# Antibody variants against the cereblon CULT domain

The target is the CULT domain of cereblon from Drosophila willistoni: ESVFYCRYCNSSLAYCSDLFAMSKHGVQTQYCNSAGYIHETNTVYRVMTHAIGYSGEPTTEFSWFPGYQWHIILCKFCAQHVGWEFKAVQPNLTPKLFFGLAGSSVRIGK

The starting antibody Fv, with heavy (HC) and light (LC) chains each numbered sequentially: VH: QVQLVQSGAEVKKPGASVKVSCKAFGYTFTVHLIHWVRQAPGQGLEWVGWILADNGNTRYAQKFQGRVTMTRDTSISTAYMELSRLRSDDTAVYYCARLDIEDTEFSMSWGQGTMVTVSS VL: DIQMTQSPSSVSASVGDRVTIACQASQYVGFLLNWYQQRPGKAPQLLIYKATSLASGVPSRFSGSGSGTDFTLTINSLQPEDFATYYCQQFDNAIWTFGGGTKLEIK

Modelled complex:
């Protein structure tokens, strides 16, 4: 069973078996934020919630997934940015909740 | 809220080892990084390293590589820091610390400190 | 290793004064910087996290600013309880580095 680990402290964040394709480009997609950085994003149905903290407030502005709000998530142990929580704000969207793990902040192992 | 309680003061001779404990109280035990920080009398704060309680992984500051060993016992929610081949400039207060992120807020829990005195 | 240079090493000020303390990282650390207050004989206490966020229970006269490599702690209208030692601390890559400290003394 492969796991996404925090690249910085090696804590477990999510199981690779929870990967799914949220876009036509598969389960790993590059996105550009308003600061011009490109992020590879690994979309998963769920994370290990005890390992995740939040930063800032949720917003729909500049969301990569129309109809979803996003909320920055951090590794709860070392405070490094690891991705985003996405939550549907429209009733007909599926899934209702998912997470994007930033490829630069995680690694896959065993 | 997490409360960190450390073992008592130690007096050691040069060349000996010391092992300081840090026990977590107050909440259901959870897996966290436990950091160790020391402060020599009248001096600043110096990071020693951390241990991840879940799997025992550690990282040590370069200065302490080869002399420090961090361990933990999850059954009693306790972290340990052992420093070997002590010398007089290891005299310091040693703190354990834990970062908590609750919702969007950081909080920091510190042990009360353990004075280690190394003298001939 | 990332080094943190904190200045000044000490400052003498009066109640009501405005004080600024600077901290510079040897490499880019983004917003991954905390500030601590330490009173004599006590463990440090978190004051500012992620460069600009005020920790719970910390008075609004404290503020943090900066990003990248240059950071500032500002205390507006000093109070008697603010005379302590202040440390910056970077935490990028799960490694902690403290600045050398700034002792704030009553004039």
């Amino acid at each position: 069973e492969s796991v996404f680990y925090c690249r910085y402290c090696n804590s477990s964040l999510a199981y690779c078996s929870d990967l799914f394709a949220m876009s036509k480009h598969g389960v790993q997609t590059q996105y550009c934020n308003s600061a011009g950085y490109i992020h590879e994003t690994n979309t998963v149905y769920r994370v290990m919630t005890h390992a995740i903290g939040y930063s800032g407030e949720p917003t729909t502005e500049f969301s990569w997934f129309p109809g979803y709000q996003w909320h920055i998530i951090l590794c709860k142990f070392c405070a490094q940015h690891v991705g985003w929580e996405f939550k549907a704000v429209q009733p007909n969207l599926t899934p209702k909740l998912f997470f994007g793990l930033a490829g630069s902040s995680v690694r896959i192992g065993k | 809220q997490v409360q960190l309680v450390q073992s008592g003061a130690e007096v050691k001779k040069p060349g000996a080892s010391v092992k300081v404990s840090c026990k977590a109280f107050g909440y259901t035990f959870t897996v966290h990084l436990i950091h160790w920080v020391r402060q020599a009398p009248g001096q600043g704060l110096e990071w020693v390293g951390w241990i991840l309680a879940d799997n025992g992984n550690t990282r040590y500051a370069q200065k302490f590589q080869g002399r420090v060993t961090m361990t933990r016992d999850t059954s009693i929610s306790t972290a340990y820091m052992e420093l070997s081949r002590l010398r007089s400039d290891d005299t310091a207060v040693y703190y354990c610390a834990r970062l908590d992120i609750e919702d969007t807020e950081f909080s920091m829990s510190w042990g009360q400190g353990t004075m280690v005195t190394v003298s001939s | 290793d990332i080094q943190m240079t904190q200045s000044p090493s000490s400052v003498s000020a009066s109640v009501g004064d405005r004080v600024t303390i600077a901290c510079q990282a040897s490499q880019y650390v983004g917003f991954l910087l905390n500030w601590y207050q330490q009173r004599p004989g006590k463990a440090p206490q978190l004051l500012i996290y992620k460069a600009t966020s005020l920790a719970s229970g910390v008075p609004s006269r404290f503020s943090g600013s900066g990003s990248g490599t240059d950071f500032t702690l500002t205390i507006n209208s000093l109070q008697p309880e603010d005379f302590a030692t202040y440390y910056c601390q970077q935490f990028d890559n799960a490694i902690w580095t403290f600045g050398g400290g700034t002792k704030l003394e009553i004039k």

Every structure and every effect on binding described here comes from computation, not from an experiment.

## Round 1: HC Leu52Asn + HC Phe106Trp

HC Leu52 in CDR-H2 rests against target Ser11, and HC Phe106 in CDR-H3 against target Leu74 and Ala79. What happens when they become asparagine and tryptophan?

The pair is predicted to be helpful, and this variant becomes the working design. Asn52 hydrogen-bonds to target Ser11 and the Cys9 backbone and touches Phe77, while Trp106 keeps only Ala79. HC Asn55 gains a bond to the target Asn10 backbone, though CDR-H3 loses contacts with target Tyr54. The new polar network may explain the gain, but neither mutation is tested alone.

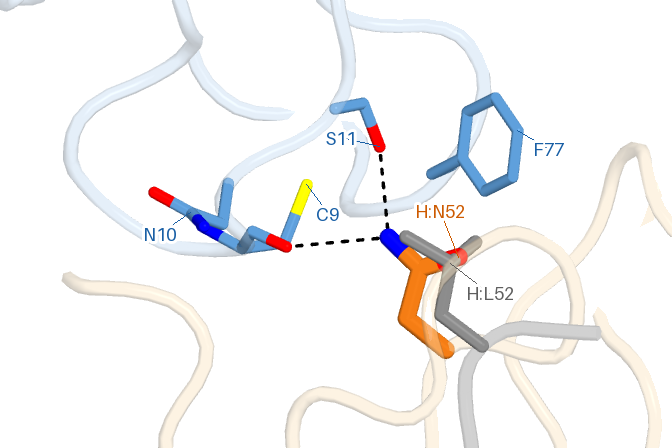
HC Leu52Asn, with the old side chain gray, the new one orange, and target Cys9, Asn10, Ser11 and Phe77 blue. Throughout, dashed lines are the polar contacts of just the one model drawn; the text goes by what most predictions agree on, which may be fewer bonds.

## Round 2: HC Asn52Trp

What if HC Asn52, bonded to target Cys9 and Ser11 and touching Phe77, gives way to tryptophan?

This is predicted to be severely damaging, so Asn52 stays. The antibody can no longer be placed reliably on the target. A bulky indole probably cannot fit where leucine and asparagine do.

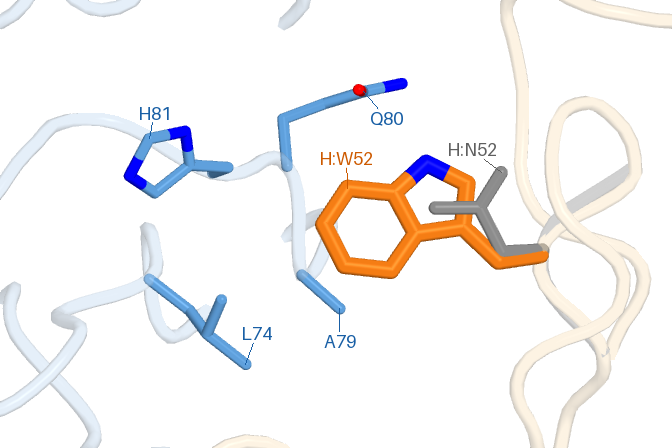
HC Asn52Trp, with the old binder overlaid on the new pose, and target Leu74, Ala79, Gln80 and His81.

## Round 3: LC Phe91Asn

In CDR-L3, LC Phe91 lies against target Ala79 and hydrogen-bonds through its backbone to Gln80. How does asparagine compare?

It is predicted to be harmful and is dropped. The backbone bond survives, but both this position and HC Ile101 lose their packing against target Ala79. A small polar amide may be a poor neighbor for this nonpolar patch.

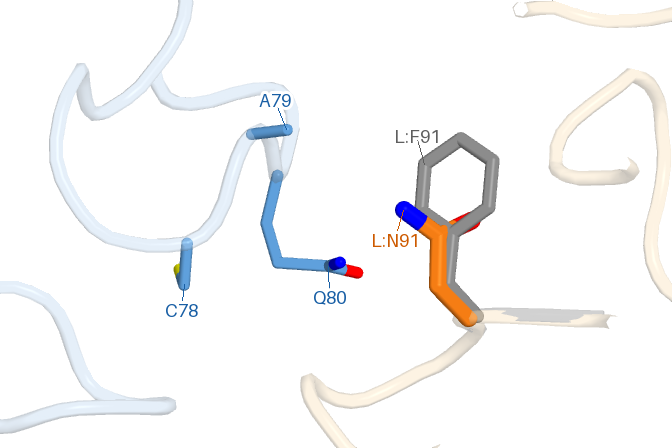
LC Phe91Asn beside target Cys78, Ala79 and Gln80.

## Round 4: HC His32Tyr + LC Asp92Asn

HC His32 in CDR-H1 only grazes target Phe77, as LC Asp92 in CDR-L3 does target Gln80. What comes of tyrosine and asparagine in their places?

Together they are predicted to be harmless, with no clear gain, and neither is kept. Tyr32 brushes target Lys76 and Phe77, and Asn92 still hardly reaches Gln80. HC Val31 and Glu102 pick up contacts with target Lys76, perhaps offset by packing lost at target Cys9 and Tyr54.

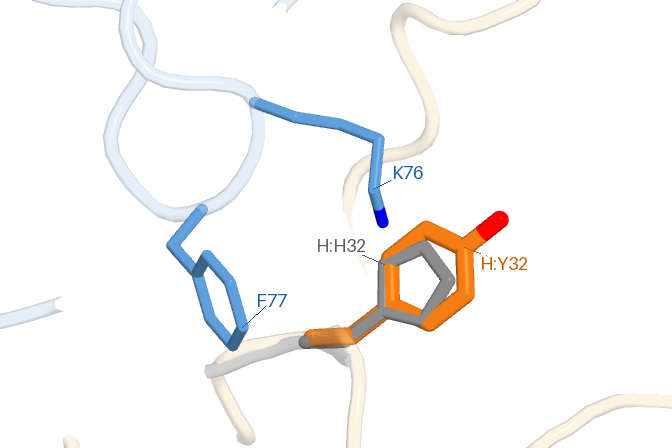
HC His32Tyr near target Lys76 and Phe77.

## Round 5: HC Asn57Asp

HC Asn57 in CDR-H2 sits against target Asn10. What does aspartate, similar in shape but charged, do there?

The mutation is predicted to be advantageous and joins the working design. Asp57 turns the contact into a hydrogen bond, probably because a carboxylate is a stronger acceptor than a neutral amide and needs no extra room.

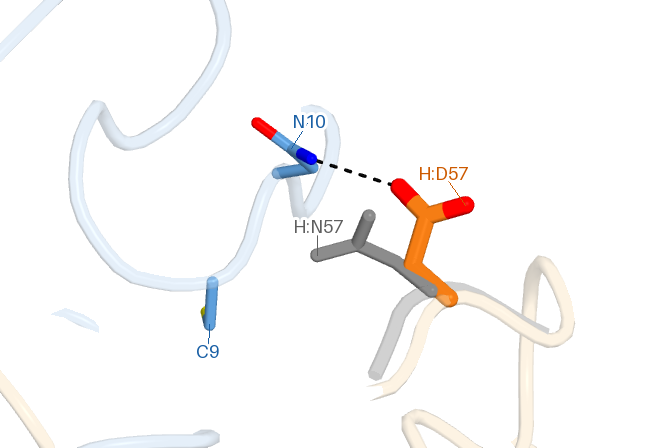
HC Asn57Asp with target Cys9 and Asn10.

## Round 6: HC Ile101Leu

From CDR-H3, HC Ile101 presses on target Leu74, Lys76 and Ala79. How does its isomer leucine fare?

Leucine is predicted to be harmful, and Ile101 remains. It touches the same target residues, although HC Val31 loses target His50. The contacts explain little here, but isoleucine's branching near the backbone may fit the surface or shape the loop better.

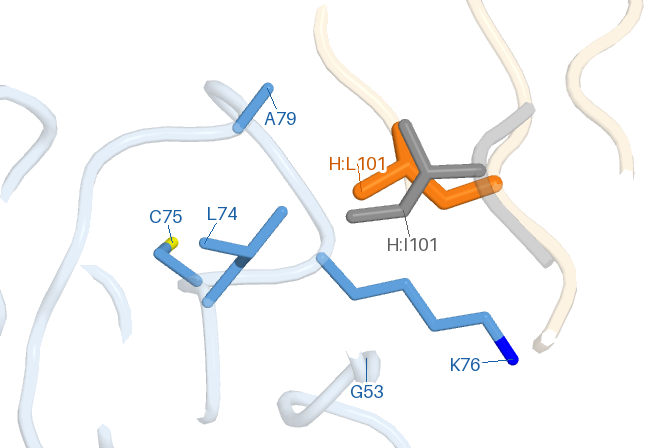
HC Ile101Leu among target Gly53, Leu74, Cys75, Lys76 and Ala79.

## Round 7: HC Val31Glu

What follows when HC Val31, a CDR-H1 residue touching target His50, becomes glutamate?

The change is predicted to be helpful and is carried forward. Glu31 still lies against target His50 and makes no new bond, so its contacts offer no clear reason. This position may simply suit a polar side chain better than a hydrophobic one.

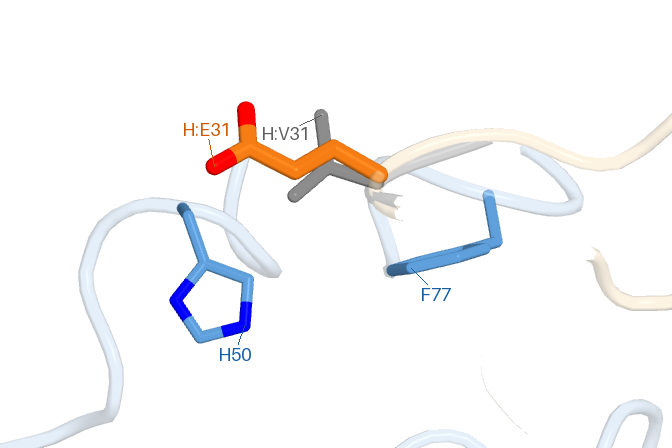
HC Val31Glu near target His50 and Phe77.

## Round 8: LC Lys50His

LC Lys50 in CDR-L2 hydrogen-bonds to target Ser55. What is the effect of the shorter histidine?

It is predicted to be tolerated, without benefit, so lysine stays. The histidine only skims target Ser55 and Leu74, and HC Ile101 loses Leu74. Compensation may come from a new salt bridge between HC Asp100 and target Lys76, and a backbone bond between HC Asp103 and target Tyr54.

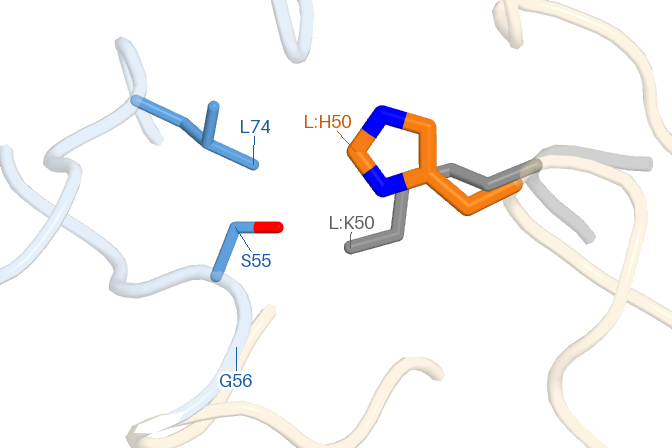
LC Lys50His beside target Ser55, Gly56 and Leu74.

## Round 9: HC Trp106Met

HC Trp106 leans on target Ala79. What if flexible methionine replaces the ring?

The swap is predicted to be harmless, though no better, and is not adopted. Met106 scarcely reaches Ala79, but HC Leu99 now meets that target residue, and HC Asp100 pairs with target Lys76. HC Arg59 loses its bond to target Tyr8. With neighbors able to fill in, a ring seems unnecessary at 106.

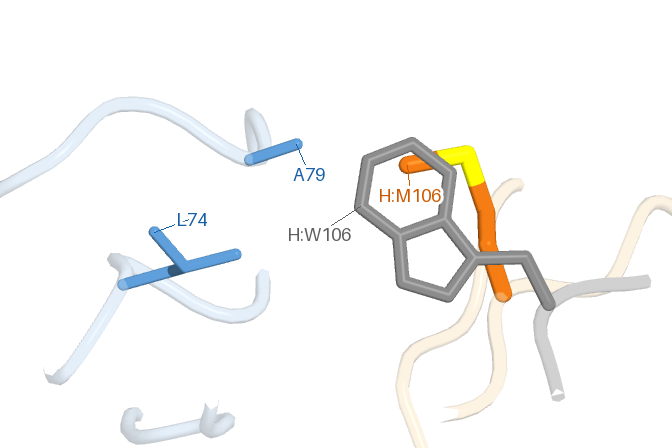
HC Trp106Met with target Leu74 and Ala79.

## Round 10: HC Arg59Trp

HC Arg59 in CDR-H2 donates a hydrogen bond to the target Tyr8 backbone. How does the design respond to tryptophan?

The effect is predicted to be neutral, and Arg59 is retained. Trp59 makes no lasting target contact, while HC Glu31 gains a salt bridge to target Lys76 and HC Leu33 reaches target Cys9. Either the arginine bond matters little or these gains balance its loss.

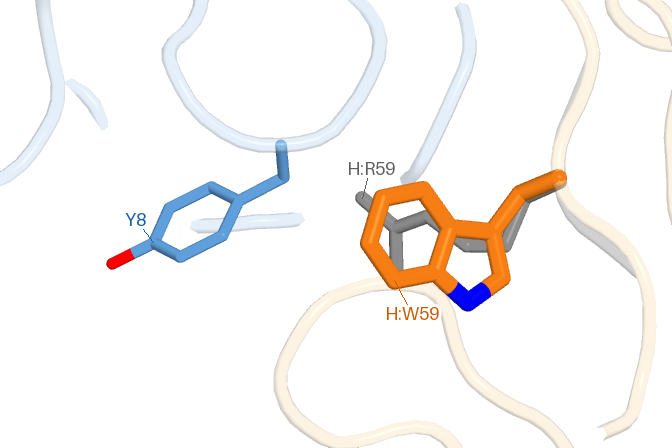
HC Arg59Trp and target Tyr8.

## Round 11: HC Leu33Tyr

HC Leu33 in CDR-H1 nestles against target Phe77 and Cys78. What does the larger tyrosine bring?

Tyrosine is predicted to be highly damaging and is rejected. It bonds to the target Cys9 backbone and touches Cys9 and Phe77, and HC Glu31 gains bonds to target His50 and Lys76. However, HC Asn52 loses its hold on target Cys9, Ser11 and Phe77. The ring appears to crowd out Asn52, at a cost the new bonds do not repay.

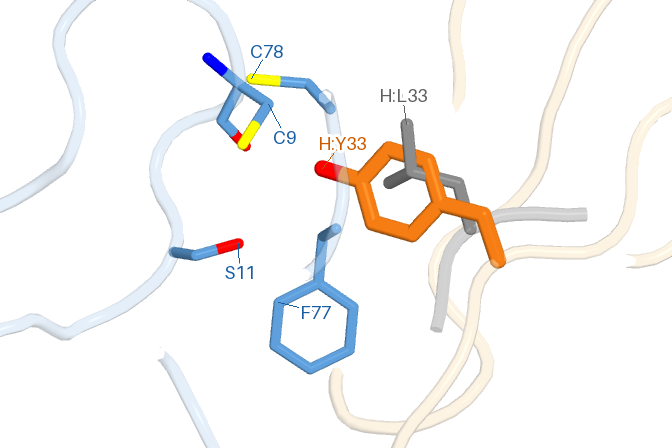
HC Leu33Tyr among target Cys9, Ser11, Phe77 and Cys78.

## Round 12: HC Glu31Asn + LC Asn93Thr

HC Glu31 touches target His50, while LC Asn93 in CDR-L3 meets target Tyr8 and bonds through its backbone to Gln80. What changes with asparagine and threonine, respectively?

The combination is predicted to be tolerated, leaving the working design as it is. Both new residues keep the old contacts, and HC Asp103 gains a bond to the target Tyr54 backbone. Charge seems dispensable at HC 31, and the backbone bond at LC 93 apparently needs no particular side chain.

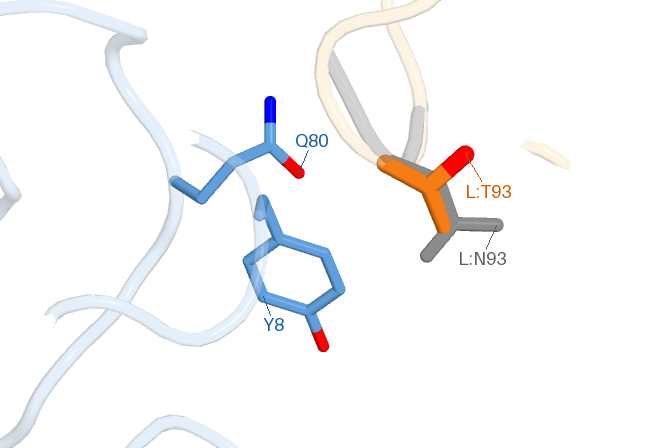
LC Asn93Thr with target Tyr8 and Gln80.

## Round 13: HC His32Val

HC His32 makes only glancing contact with target Phe77. What happens with valine?

This mutation is predicted to be harmful, so histidine stays. Val32 grazes Phe77 too, while HC Leu33 gains target Cys9 and HC Ile101 loses target Leu74. Since tyrosine is tolerated as part of a pair, a ring here may help support the neighboring loops.

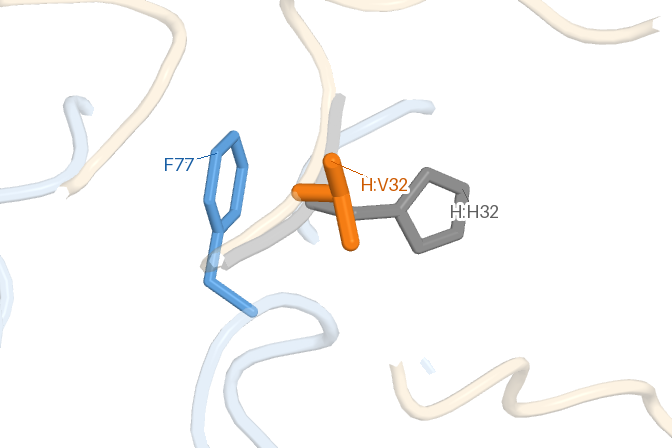
HC His32Val near target Phe77.

## Round 14: LC Phe91Leu + LC Asn93Leu

LC Phe91 and Asn93 touch target Ala79 and Tyr8, respectively, and both bond through their backbones to target Gln80. What if both become leucine?

The two are predicted to be harmless together, but bring no gain and are set aside. Both backbone bonds and the Tyr8 contact persist. HC Ile101 trades target Leu74 for Cys78, and LC Lys50 loses its bond to target Ser55. Leu91 gives up Ala79 just as Asn91 does, so hydrophobic character may matter more than that contact, although the second mutation clouds the comparison.

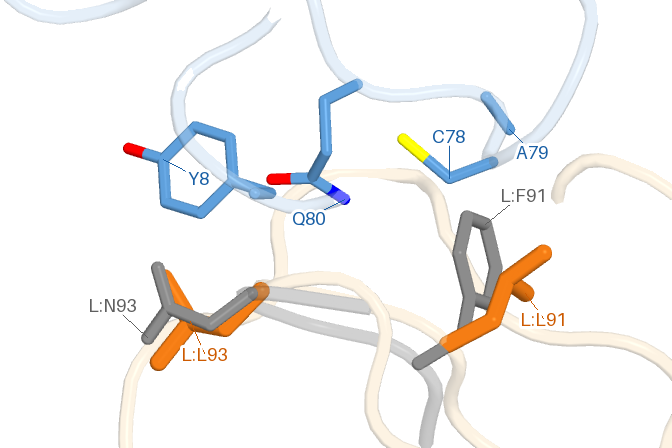
LC Phe91Leu + LC Asn93Leu beside target Tyr8, Cys78, Ala79 and Gln80.

## Round 15: HC Glu31Thr

How does threonine do in place of HC Glu31, which rests on target His50?

It is predicted to be tolerated, about level with glutamate, which stays. Thr31 leaves target His50 and only brushes Phe77. Threonine resembles valine in shape but carries a hydroxyl, which suggests that polarity counts for more here than charge or reach.

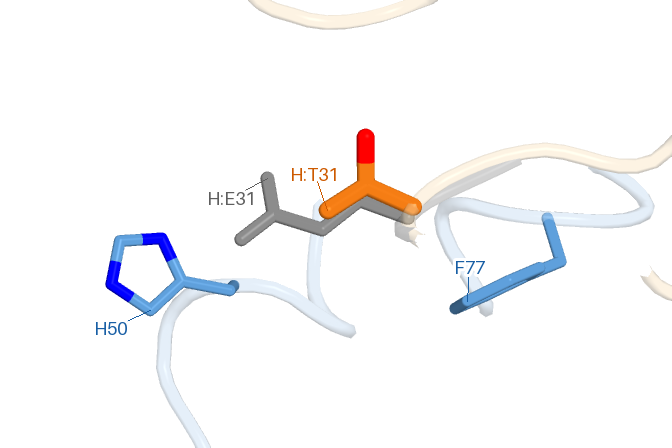
HC Glu31Thr near target His50 and Phe77.

## HC Val31Glu + Leu52Asn + Asn57Asp + Phe106Trp

The best design in the series carries these four HC mutations and is predicted to bind far better than the start.

Its sequence: VH: QVQLVQSGAEVKKPGASVKVSCKAFGYTFTEHLIHWVRQAPGQGLEWVGWINADNGDTRYAQKFQGRVTMTRDTSISTAYMELSRLRSDDTAVYYCARLDIEDTEWSMSWGQGTMVTVSS VL: DIQMTQSPSSVSASVGDRVTIACQASQYVGFLLNWYQQRPGKAPQLLIYKATSLASGVPSRFSGSGSGTDFTLTINSLQPEDFATYYCQQFDNAIWTFGGGTKLEIK

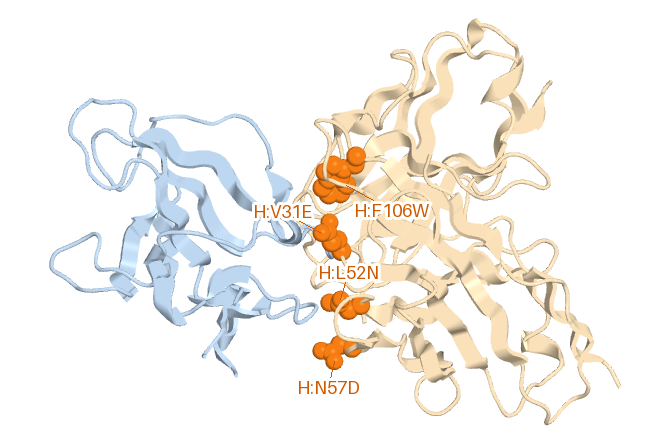
The final complex, with the target pale blue, the binder pale orange, and side chains that differ from the start as orange spheres.

What does this target want from a binder?

The predictions favor polar partners for target Tyr8 to Ser11 and mostly nonpolar packing against target Leu74 to Ala79. CDR-H2 serves the first stretch with compact hydrogen-bonding residues, HC Asn52 and Asp57 alongside Asn55. The second is best met by leucine at HC 33, isoleucine at HC 101 and a hydrophobic residue at LC 91, while the CDR-L3 backbone holds target Gln80.

A polar residue appears preferable at HC 31, and a ring at HC 32. HC 59, HC 106, LC 50, LC 92 and LC 93 accept the replacements tried, the last two only as parts of pairs. The predictions disfavor asparagine at LC 91, leucine at HC 101 and valine at HC 32. Above all, they argue against large aromatics at HC 33 and HC 52, even one that brings a hydrogen bond of its own.